Side-chain swaps in a minibinder against a Bacillus pseudomycoides C40 family peptidase

Target, a C40 family peptidase (possibly one domain of the full protein): GWFKDEDRWYYLDVNKGGAVQTGWIQDNGNWYYLDTSSERLKNGVLKTGWFKNNDGNWYYLDANKGGAMVTGNLRIDNKWQYFTSSGHWVKVLDVAQNYLGVPYVHGGKGPGGLDCSGFVYYSWNQAGYSRPYETAQELYNNSQKISRASAEPGDLVFFSTSHSASDISHVGIYLGGDDIIDAASGSSMKVQYSKLSNPWYSNNLIGFFGRITNF

Starting minibinder, 65 residues: EPLTELEKRLKKEAGELEKRNPAFREAYKEFVKEQPKMTREEFVEELKEILKLFRKREEWLKKAQ

Folding the sequences together gives this model.
């Protein structure tokens, strides 16, 4: 169970004489990380804040929630951050929001103008993921198909004015819930936040989202 | 308190706790392996701090039962 000693929290095994647990633990549906250092003052101490795990992923352990691992979204240092259901920080979304307001330009691949697929291309590459340029149709064709119910922040969302997955008209990046970020044409003509429930988006939404690999 | 008398008292406490607490037994076993790398004063001070931690944990265990 949880044990506080001065300003430090631990999770102790009552069945083993109060042995500290280390690493990831789950309690009441939340994940927590306990320091794995063998150093006496660090061993088993509850960690908070940004944390890079040995799997290469970044996590956020929210001190305002007792160190619970964040999923979904959270505003950190005045910027939205996005996390998968496994708590993995979505770096590409941290990068992508830097391009809010960049003009929509047909064929644009950055930095001064982006079209829908160019925005995906530019965001991934600026996040440090070496990916070739792909059209919206190629992004759909080459992605792992994900149902909306299983979609995570960072998955691609697709649209077709002819309502066919073989004729993709537009692509955006999913943020969770009703929200996406996309380089939108039409009246907006810029990179923006958009709502999937808005009529053009809801009418043209392709049923499968797409997960692309980060290289 | 003279260092020699403190060490004897702490080692007696450690011996008693080692018999009843499996978590301390493992921690103490690993700690004693490091003794050749320490001065006598460092060993005694670290042992004192380890025992302080386990006294608090044992009090918590008693309340949890």
């Amino acid at each position: 169970g949880w044990f506080k000693d001065e300003d430090r929290w631990y999770y102790l095994d009552v069945n083993k004489g109060g042995a500290v647990q280390t690493g990831w633990i789950q309690d009441n549906g939340n994940w927590y990380y306990l320091d794995t250092s063998s150093e006496r003052l660090k061993n088993g101490v509850l960690k908070t804040g940004w944390f890079k795990n040995n799997d290469g992923n970044w996590y956020y352990l929210d001190a305002n929630k007792g160190g619970a691992m964040v999923t979904g979204n959270l505003r950190i240092d005045n910027k939205w951050q996005y996390f998968t259901s496994s708590g993995h920080w979505v770096k590409v979304l941290d990068v992508a929001q830097n391009y809010l307001g960049v003009p929509y330009v047909h064929g644009g691949k950055g930095p001064g103008g982006l079209d829908c697929s160019g925005f995906v291309y530019y965001s991934w590459n600026q996040a440090g993921y070496s990916r070739p340029y792909e059209t919206a149709q190629e992004l759909y064709n080459n992605s792992q198909k994900i149902s909306r119910a299983s979609a995570e922040p960072g998955d691609l969302v697709f649209f077709s004015t002819s309502h066919s997955a073989s004729d993709i008209s537009h692509v955006g990046i999913y943020l969770g819930g009703d929200d996406i970020i996309d380089a939108a044409s039409g009246s907006s003509m810029k990179v923006q936040y958009s709502k999937l429930s808005n009529p053009w988006y809801s009418n043209n939404l392709i049923g499968f989202f797409g997960r692309i690999t980060n290289f | 308190e003279p260092l020699t008398e403190l060490e004897k008292r702490l080692k007696k406490e450690a011996g008693e706790l080692e018999k009843r607490n499996p978590a301390f037994r493992e921690a103490y076993k690993e700690f004693v392996k490091e003794q050749p790398k320490m001065t006598r004063e460092e060993f005694v001070e670290e042992l004192k701090e380890i025992l302080k931690l386990f006294r608090k944990r044992e009090e918590w265990l008693k309340k949890a039962q």

The site had two parts. On one side, the target's strand residues G1, W2, F3, L12, G18 and A19 and a loop bearing V14, K16 and G17 formed a largely nonpolar surface, with acidic D5 and E6 at its edge. On the other lay a polar target loop carrying S38, E39 and R40. The starting binder met the site mainly through helix 3, with further contacts around the beginning of helix 2.

All structures and binding changes described here were computed by a model, and none was measured. Each trial made one swap in the binder and was compared with the running best.

Trial 1. W60→Y replaced a helix 3 tryptophan that lay against the target's G1, F3, L12 and V14 and hydrogen-bonded to the backbone of its W2. The swap was predicted to impair binding and was not kept. The variant could not be placed reliably on the target, so its contacts were unknown. Tyrosine's smaller ring may have covered this surface less well than the indole.

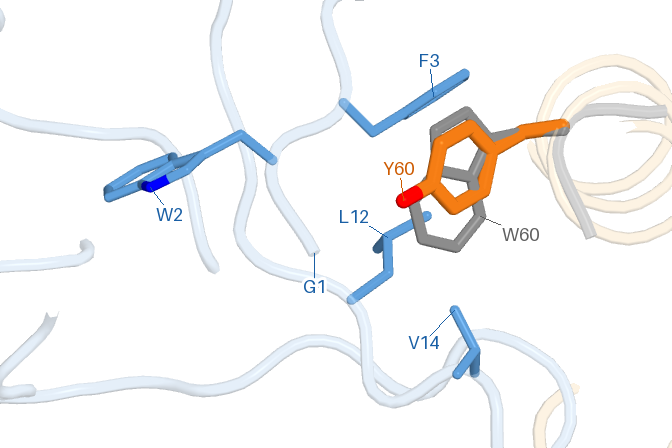
W60→Y beside the target's G1, W2, F3, L12 and V14, with the old side chain gray, the new one orange and target residues blue. The close-ups each come from a single predicted structure, whose polar contacts are dashed; only those that persist from model to model count as bonds in the text.

Trial 2. T39→S altered a binder loop residue that had no consistent contact with the target. Predicted binding was essentially unchanged, and threonine stayed. Serine made no lasting contact either, so the missing methyl group probably mattered little to the interface.

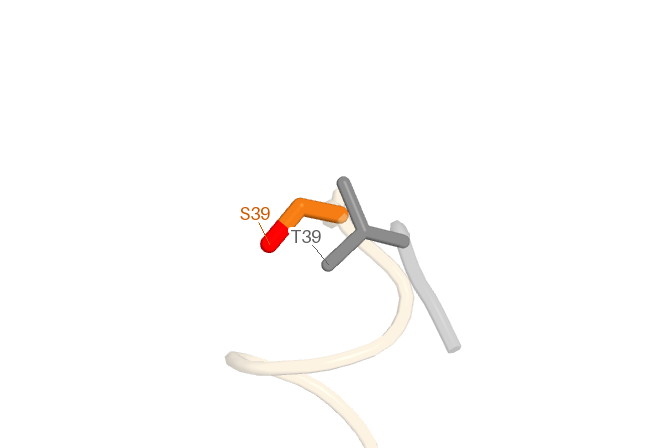
T39→S, with no target residue near enough to be drawn.

Trial 3. W60→F exchanged the tryptophan over the target's F3 and L12 for a purely hydrocarbon ring. This was expected to hurt, and the starting design remained the running best. No dependable bound structure emerged. Phenylalanine has less surface than tryptophan and no side-chain hydrogen-bond donor, and either difference could have contributed.

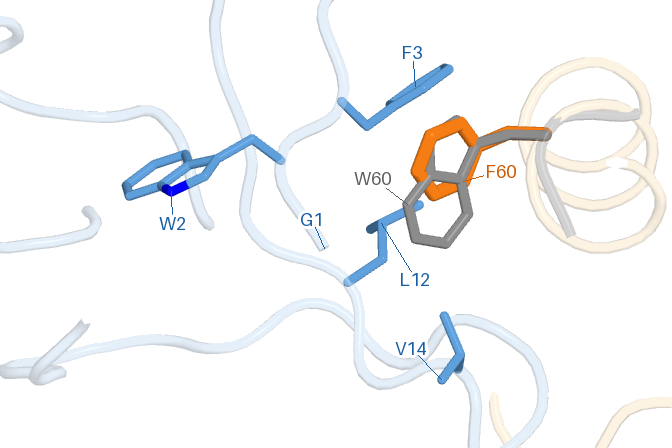
W60→F with the target's G1, W2, F3, L12 and V14.

Trial 4. R57→W changed a helix 3 arginine that rested on the target's F3 and L12. The swap was predicted to destabilize the complex and was dropped. The model left the binder's placement uncertain, so it was only a guess that a rigid indole was too bulky one turn from the binder's W60.

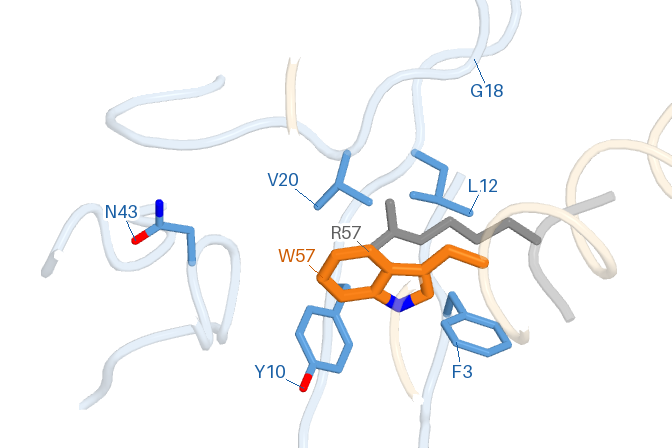
R57→W among the target's F3, Y10, L12, G18, V20 and N43.

Trial 5. I50→F enlarged a helix 3 residue that only grazed the target's R40. It was predicted to improve binding greatly, and the variant became the running best. Phenylalanine also just brushed R40, but contacts shifted elsewhere. The binder's K33 and E34 reached the target's S38, with E34 nearing the like-charged E39, while the binder's N21 and P22 left the target's G17 and K16, respectively. The ring may have acted indirectly, settling helix 2 toward the polar loop.

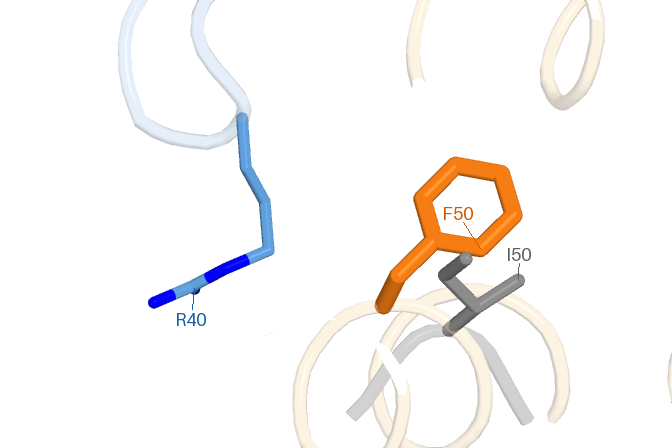
I50→F next to the target's R40.

Trial 6. F54→W put a larger ring at a helix 3 position with no regular target contact. A large loss of binding was predicted, so phenylalanine was retained. Tryptophan skimmed the target's G17 and G18, while the binder's K33 came off the target's S38 and its E34 off the target's E39. The extra bulk possibly disturbed how the helices sat together.

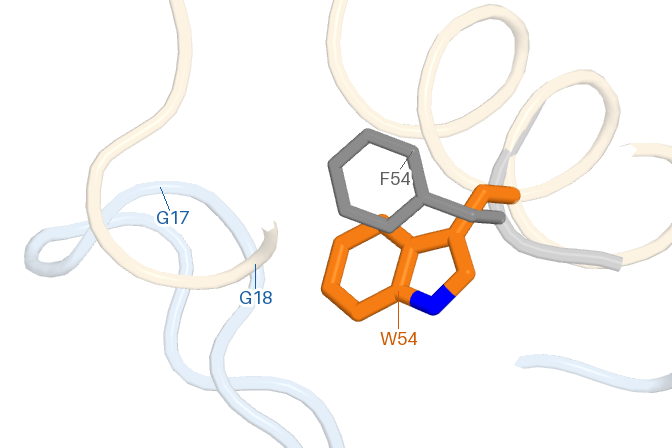
F54→W near the target's G17 and G18.

Trial 7. F31→M replaced a helix 2 ring that lightly touched the target's S38. The swap was expected to hurt badly and was discarded. No trustworthy placement was available to explain this. Given how little of the target the ring touched, it may have served mainly to support the binder's own shape.

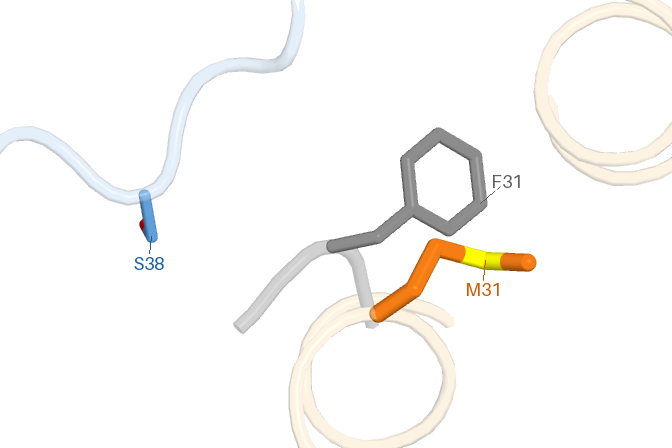
F31→M beside the target's S38.

Trial 8. R57→I substituted a compact, branched side chain for the arginine, which by then touched the target's F3, L12 and V20. Isoleucine was predicted to stabilize the complex and was carried forward. It stayed on F3 and L12, and the binder's F31 and F50 now pressed against the target's R40. The gain came even though the binder's W60 lost its packing against the target's W2 and its E49 approached the target's acidic E6. This nonpolar patch seemed to suit a modest aliphatic group better than a charge or a large ring.

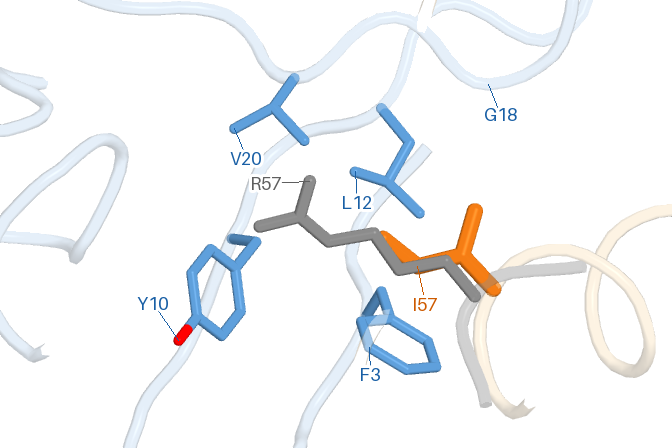
R57→I among the target's F3, Y10, L12, G18 and V20.

Trial 9. F31→L removed the helix 2 ring that now lay against the target's R40. The model predicted impaired binding, and the swap was set aside. Leucine held no steady target contact, and the binder's K33 and E34 lost the target's S38. Across the site, the binder's N21 regained its hydrogen bond to the target's G17 backbone, and its I57 reached the target's G18. Together with the methionine result, this suggested that the ring helped position helix 2 at the polar loop.

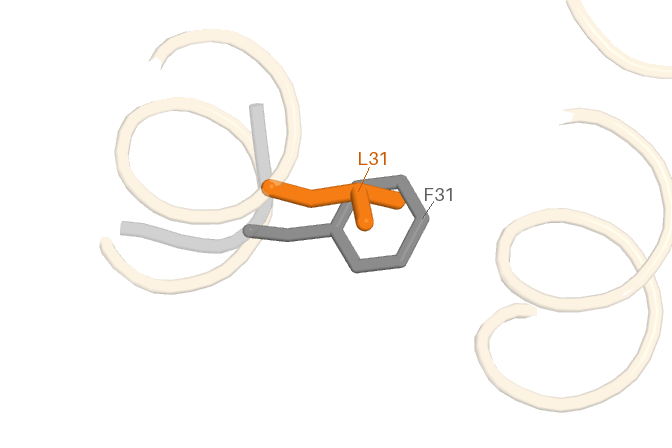
F31→L, with the old binder overlaid on the new pose and no target residue close enough to be drawn.

Trial 10. W60→V put a small side chain in place of the indole spanning the target's G1, F3, L12 and V14. It was predicted to destabilize the complex severely and was not adopted. Valine reached only F3. The binder's E30 gained a hydrogen bond to the target's S38, but E34 lost its own and K33 lost contact there. Valine was probably too short to cover the patch, despite being nonpolar.

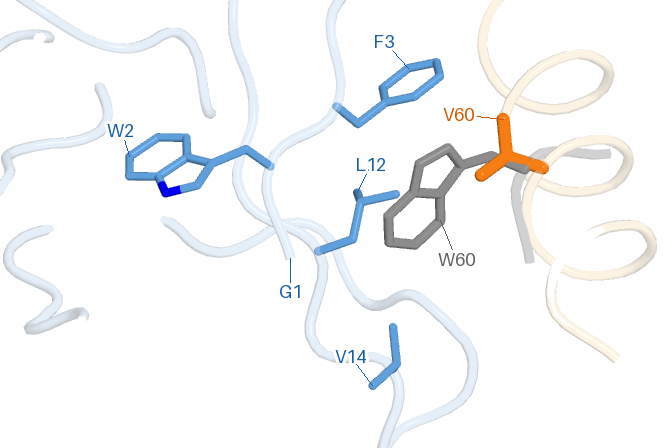
W60→V with the target's G1, W2, F3, L12 and V14.

Trial 11. E46→W replaced a helix 3 glutamate that lay along the target's R40 and formed a salt bridge with it. This was expected to hurt greatly, so glutamate stayed. Tryptophan spread over the target's S38, E39 and R40, while the binder's F31 lost R40 and its K33 lost S38. Wider contact at this position apparently could not repay the lost charge pair and the disturbance to helix 2.

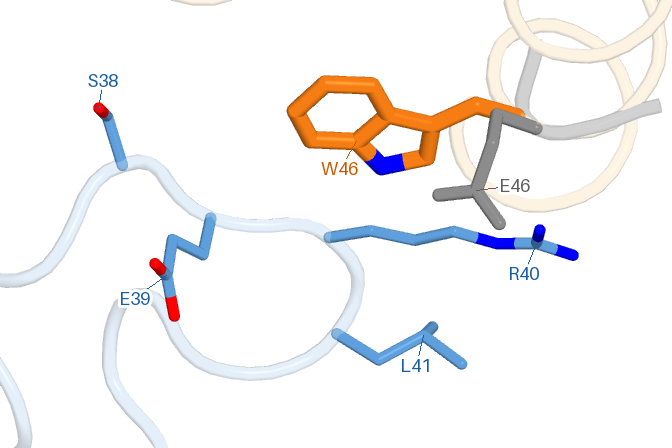
E46→W beside the target's S38, E39, R40 and L41.

Trial 12. L61→Y changed a leucine near the end of helix 3 that touched the target's V14, G17 and G18. Predicted to improve binding, the swap joined the running best. Tyrosine touched V14 and G17 and found no new partner, so the contacts did not explain the gain.

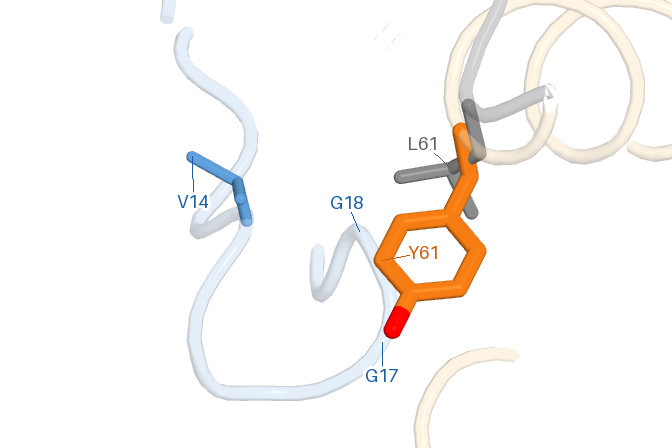
L61→Y near the target's V14, G17 and G18.

Trial 13. K56→T replaced a helix 3 lysine that leaned on the target's F3 and D5 and made a salt bridge with D5. The complex was predicted to be much less stable, and lysine was kept. Threonine retained F3 but no longer reached D5, which pointed to the lost charge pair as the likely cost.

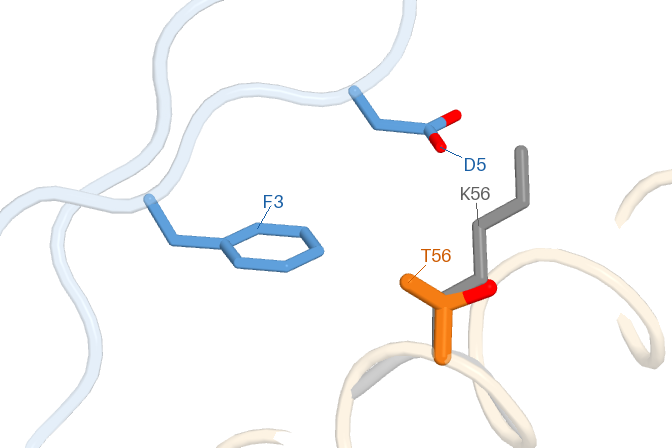
K56→T with the target's F3 and D5.

Trial 14. Y61→V shrank the binder residue lying against the target's V14 and G17. It was expected neither to help nor to hurt appreciably, and the running best kept tyrosine. Valine touched only G17. Neither the aromatic ring nor its contact with V14 therefore seemed essential, and tyrosine's advantage over leucine remained unexplained.

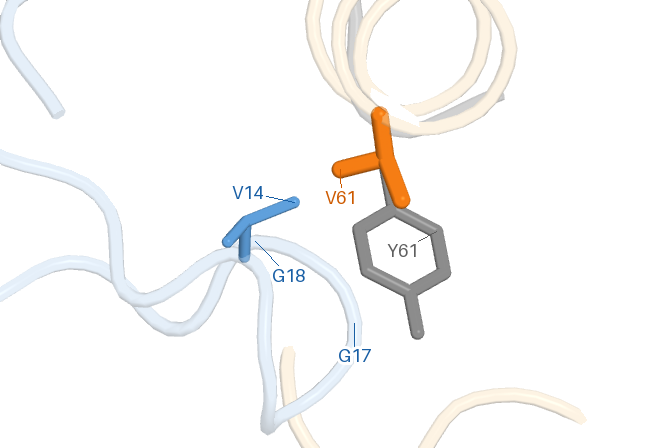
Y61→V near the target's V14, G17 and G18.

Trial 15. K56→M exchanged the lysine on the target's F3 and D5 for an uncharged chain of nearly the same length. The swap was predicted to impair binding sharply and was rejected. Methionine made only glancing contact with F3 and D5. Since both a short polar residue and a long nonpolar one fell well short, the positive charge was probably what counted.

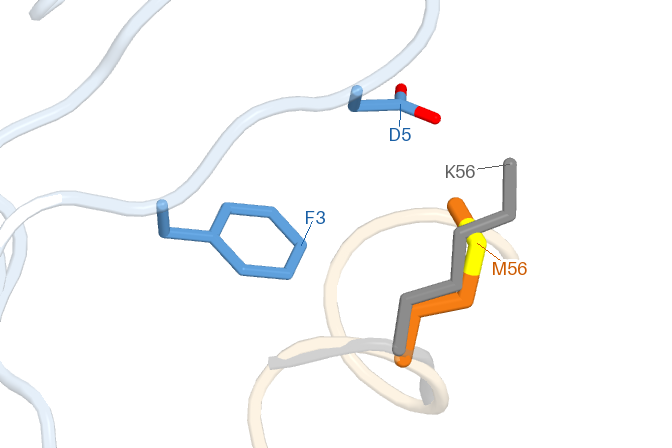
K56→M with the target's F3 and D5.

Trial 16. W60→E placed an acid where the indole covered the target's G1, F3 and L12. Strong destabilization was predicted, and tryptophan stayed. The model settled on no reliable arrangement of the complex. A carboxylate would presumably be costly to bury on this nonpolar surface and would cover much less of it.

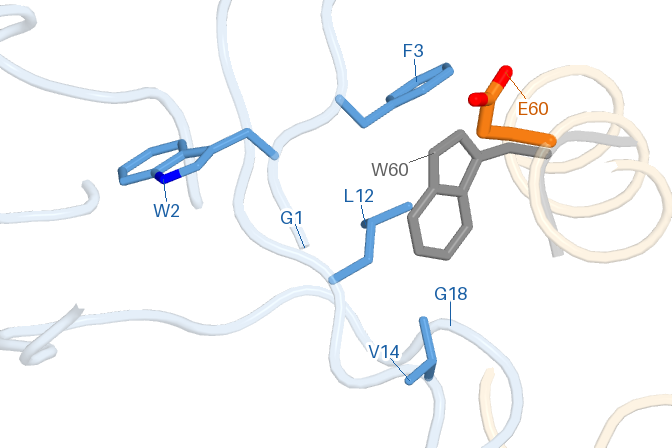
W60→E with the target's G1, W2, F3, L12, V14 and G18.

Trial 17. E34→K reversed the charge of a helix 2 glutamate that touched the target's S38 and like-charged E39 and hydrogen-bonded to S38. The reversal was expected to hurt and was not carried forward. Lysine made a hydrogen bond to the backbone of S38, but the binder's K33 lost that residue, and its F31 and F50 lost the target's R40. Any relief of repulsion seemed to be outweighed by looser packing along the loop.

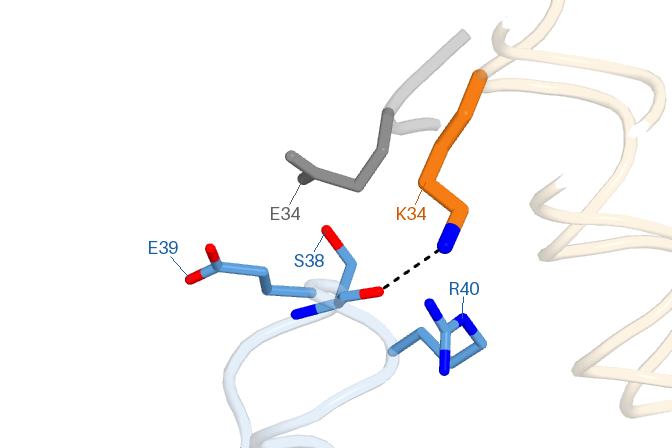
E34→K beside the target's S38, E39 and R40.

The best design overall carried I50→F/R57→I/L61→Y. It was predicted to bind far better than the start, and its interface was modelled with confidence.

Final sequence: EPLTELEKRLKKEAGELEKRNPAFREAYKEFVKEQPKMTREEFVEELKEFLKLFRKIEEWYKKAQ

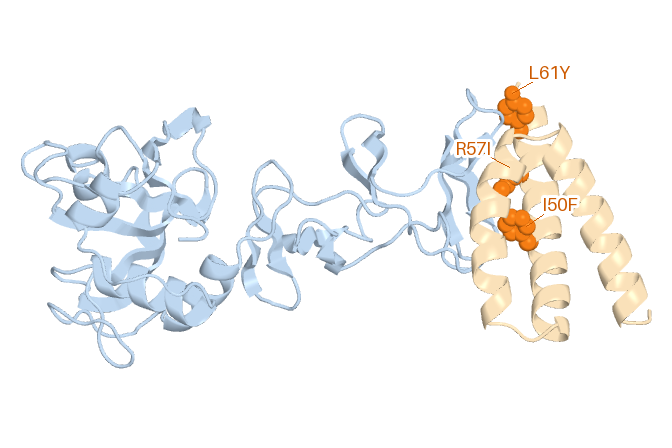
The whole final complex, with the target pale blue, the binder pale orange and the side chains of I50→F/R57→I/L61→Y as orange spheres.

On the nonpolar side of the site, the predictions favored tryptophan at binder position 60, covering the target's G1, F3 and L12. Smaller rings were expected to hurt there, and valine or glutamate to hurt greatly. Beside it, isoleucine suited position 57 better than arginine or tryptophan, while position 61 accepted tyrosine and valine about equally. The predictions also favored a complementary charge on each side of the site: lysine at binder position 56 for the target's D5, and glutamate at 46 for the target's R40, although the latter was compared only with tryptophan.

At the polar loop, the model preferred phenylalanines at binder positions 31 and 50, both against the target's R40, and glutamate over lysine at 34, hydrogen-bonded to the target's S38. The swaps to avoid, as far as the predictions went, were those that shrank the binder's W60, removed either salt bridge, took the ring from position 31, or put tryptophan at 54 or 57. Positions with little direct contact also deserved care, since some large predicted changes began there and coincided with helix 2 gaining or losing contact with the target's S38.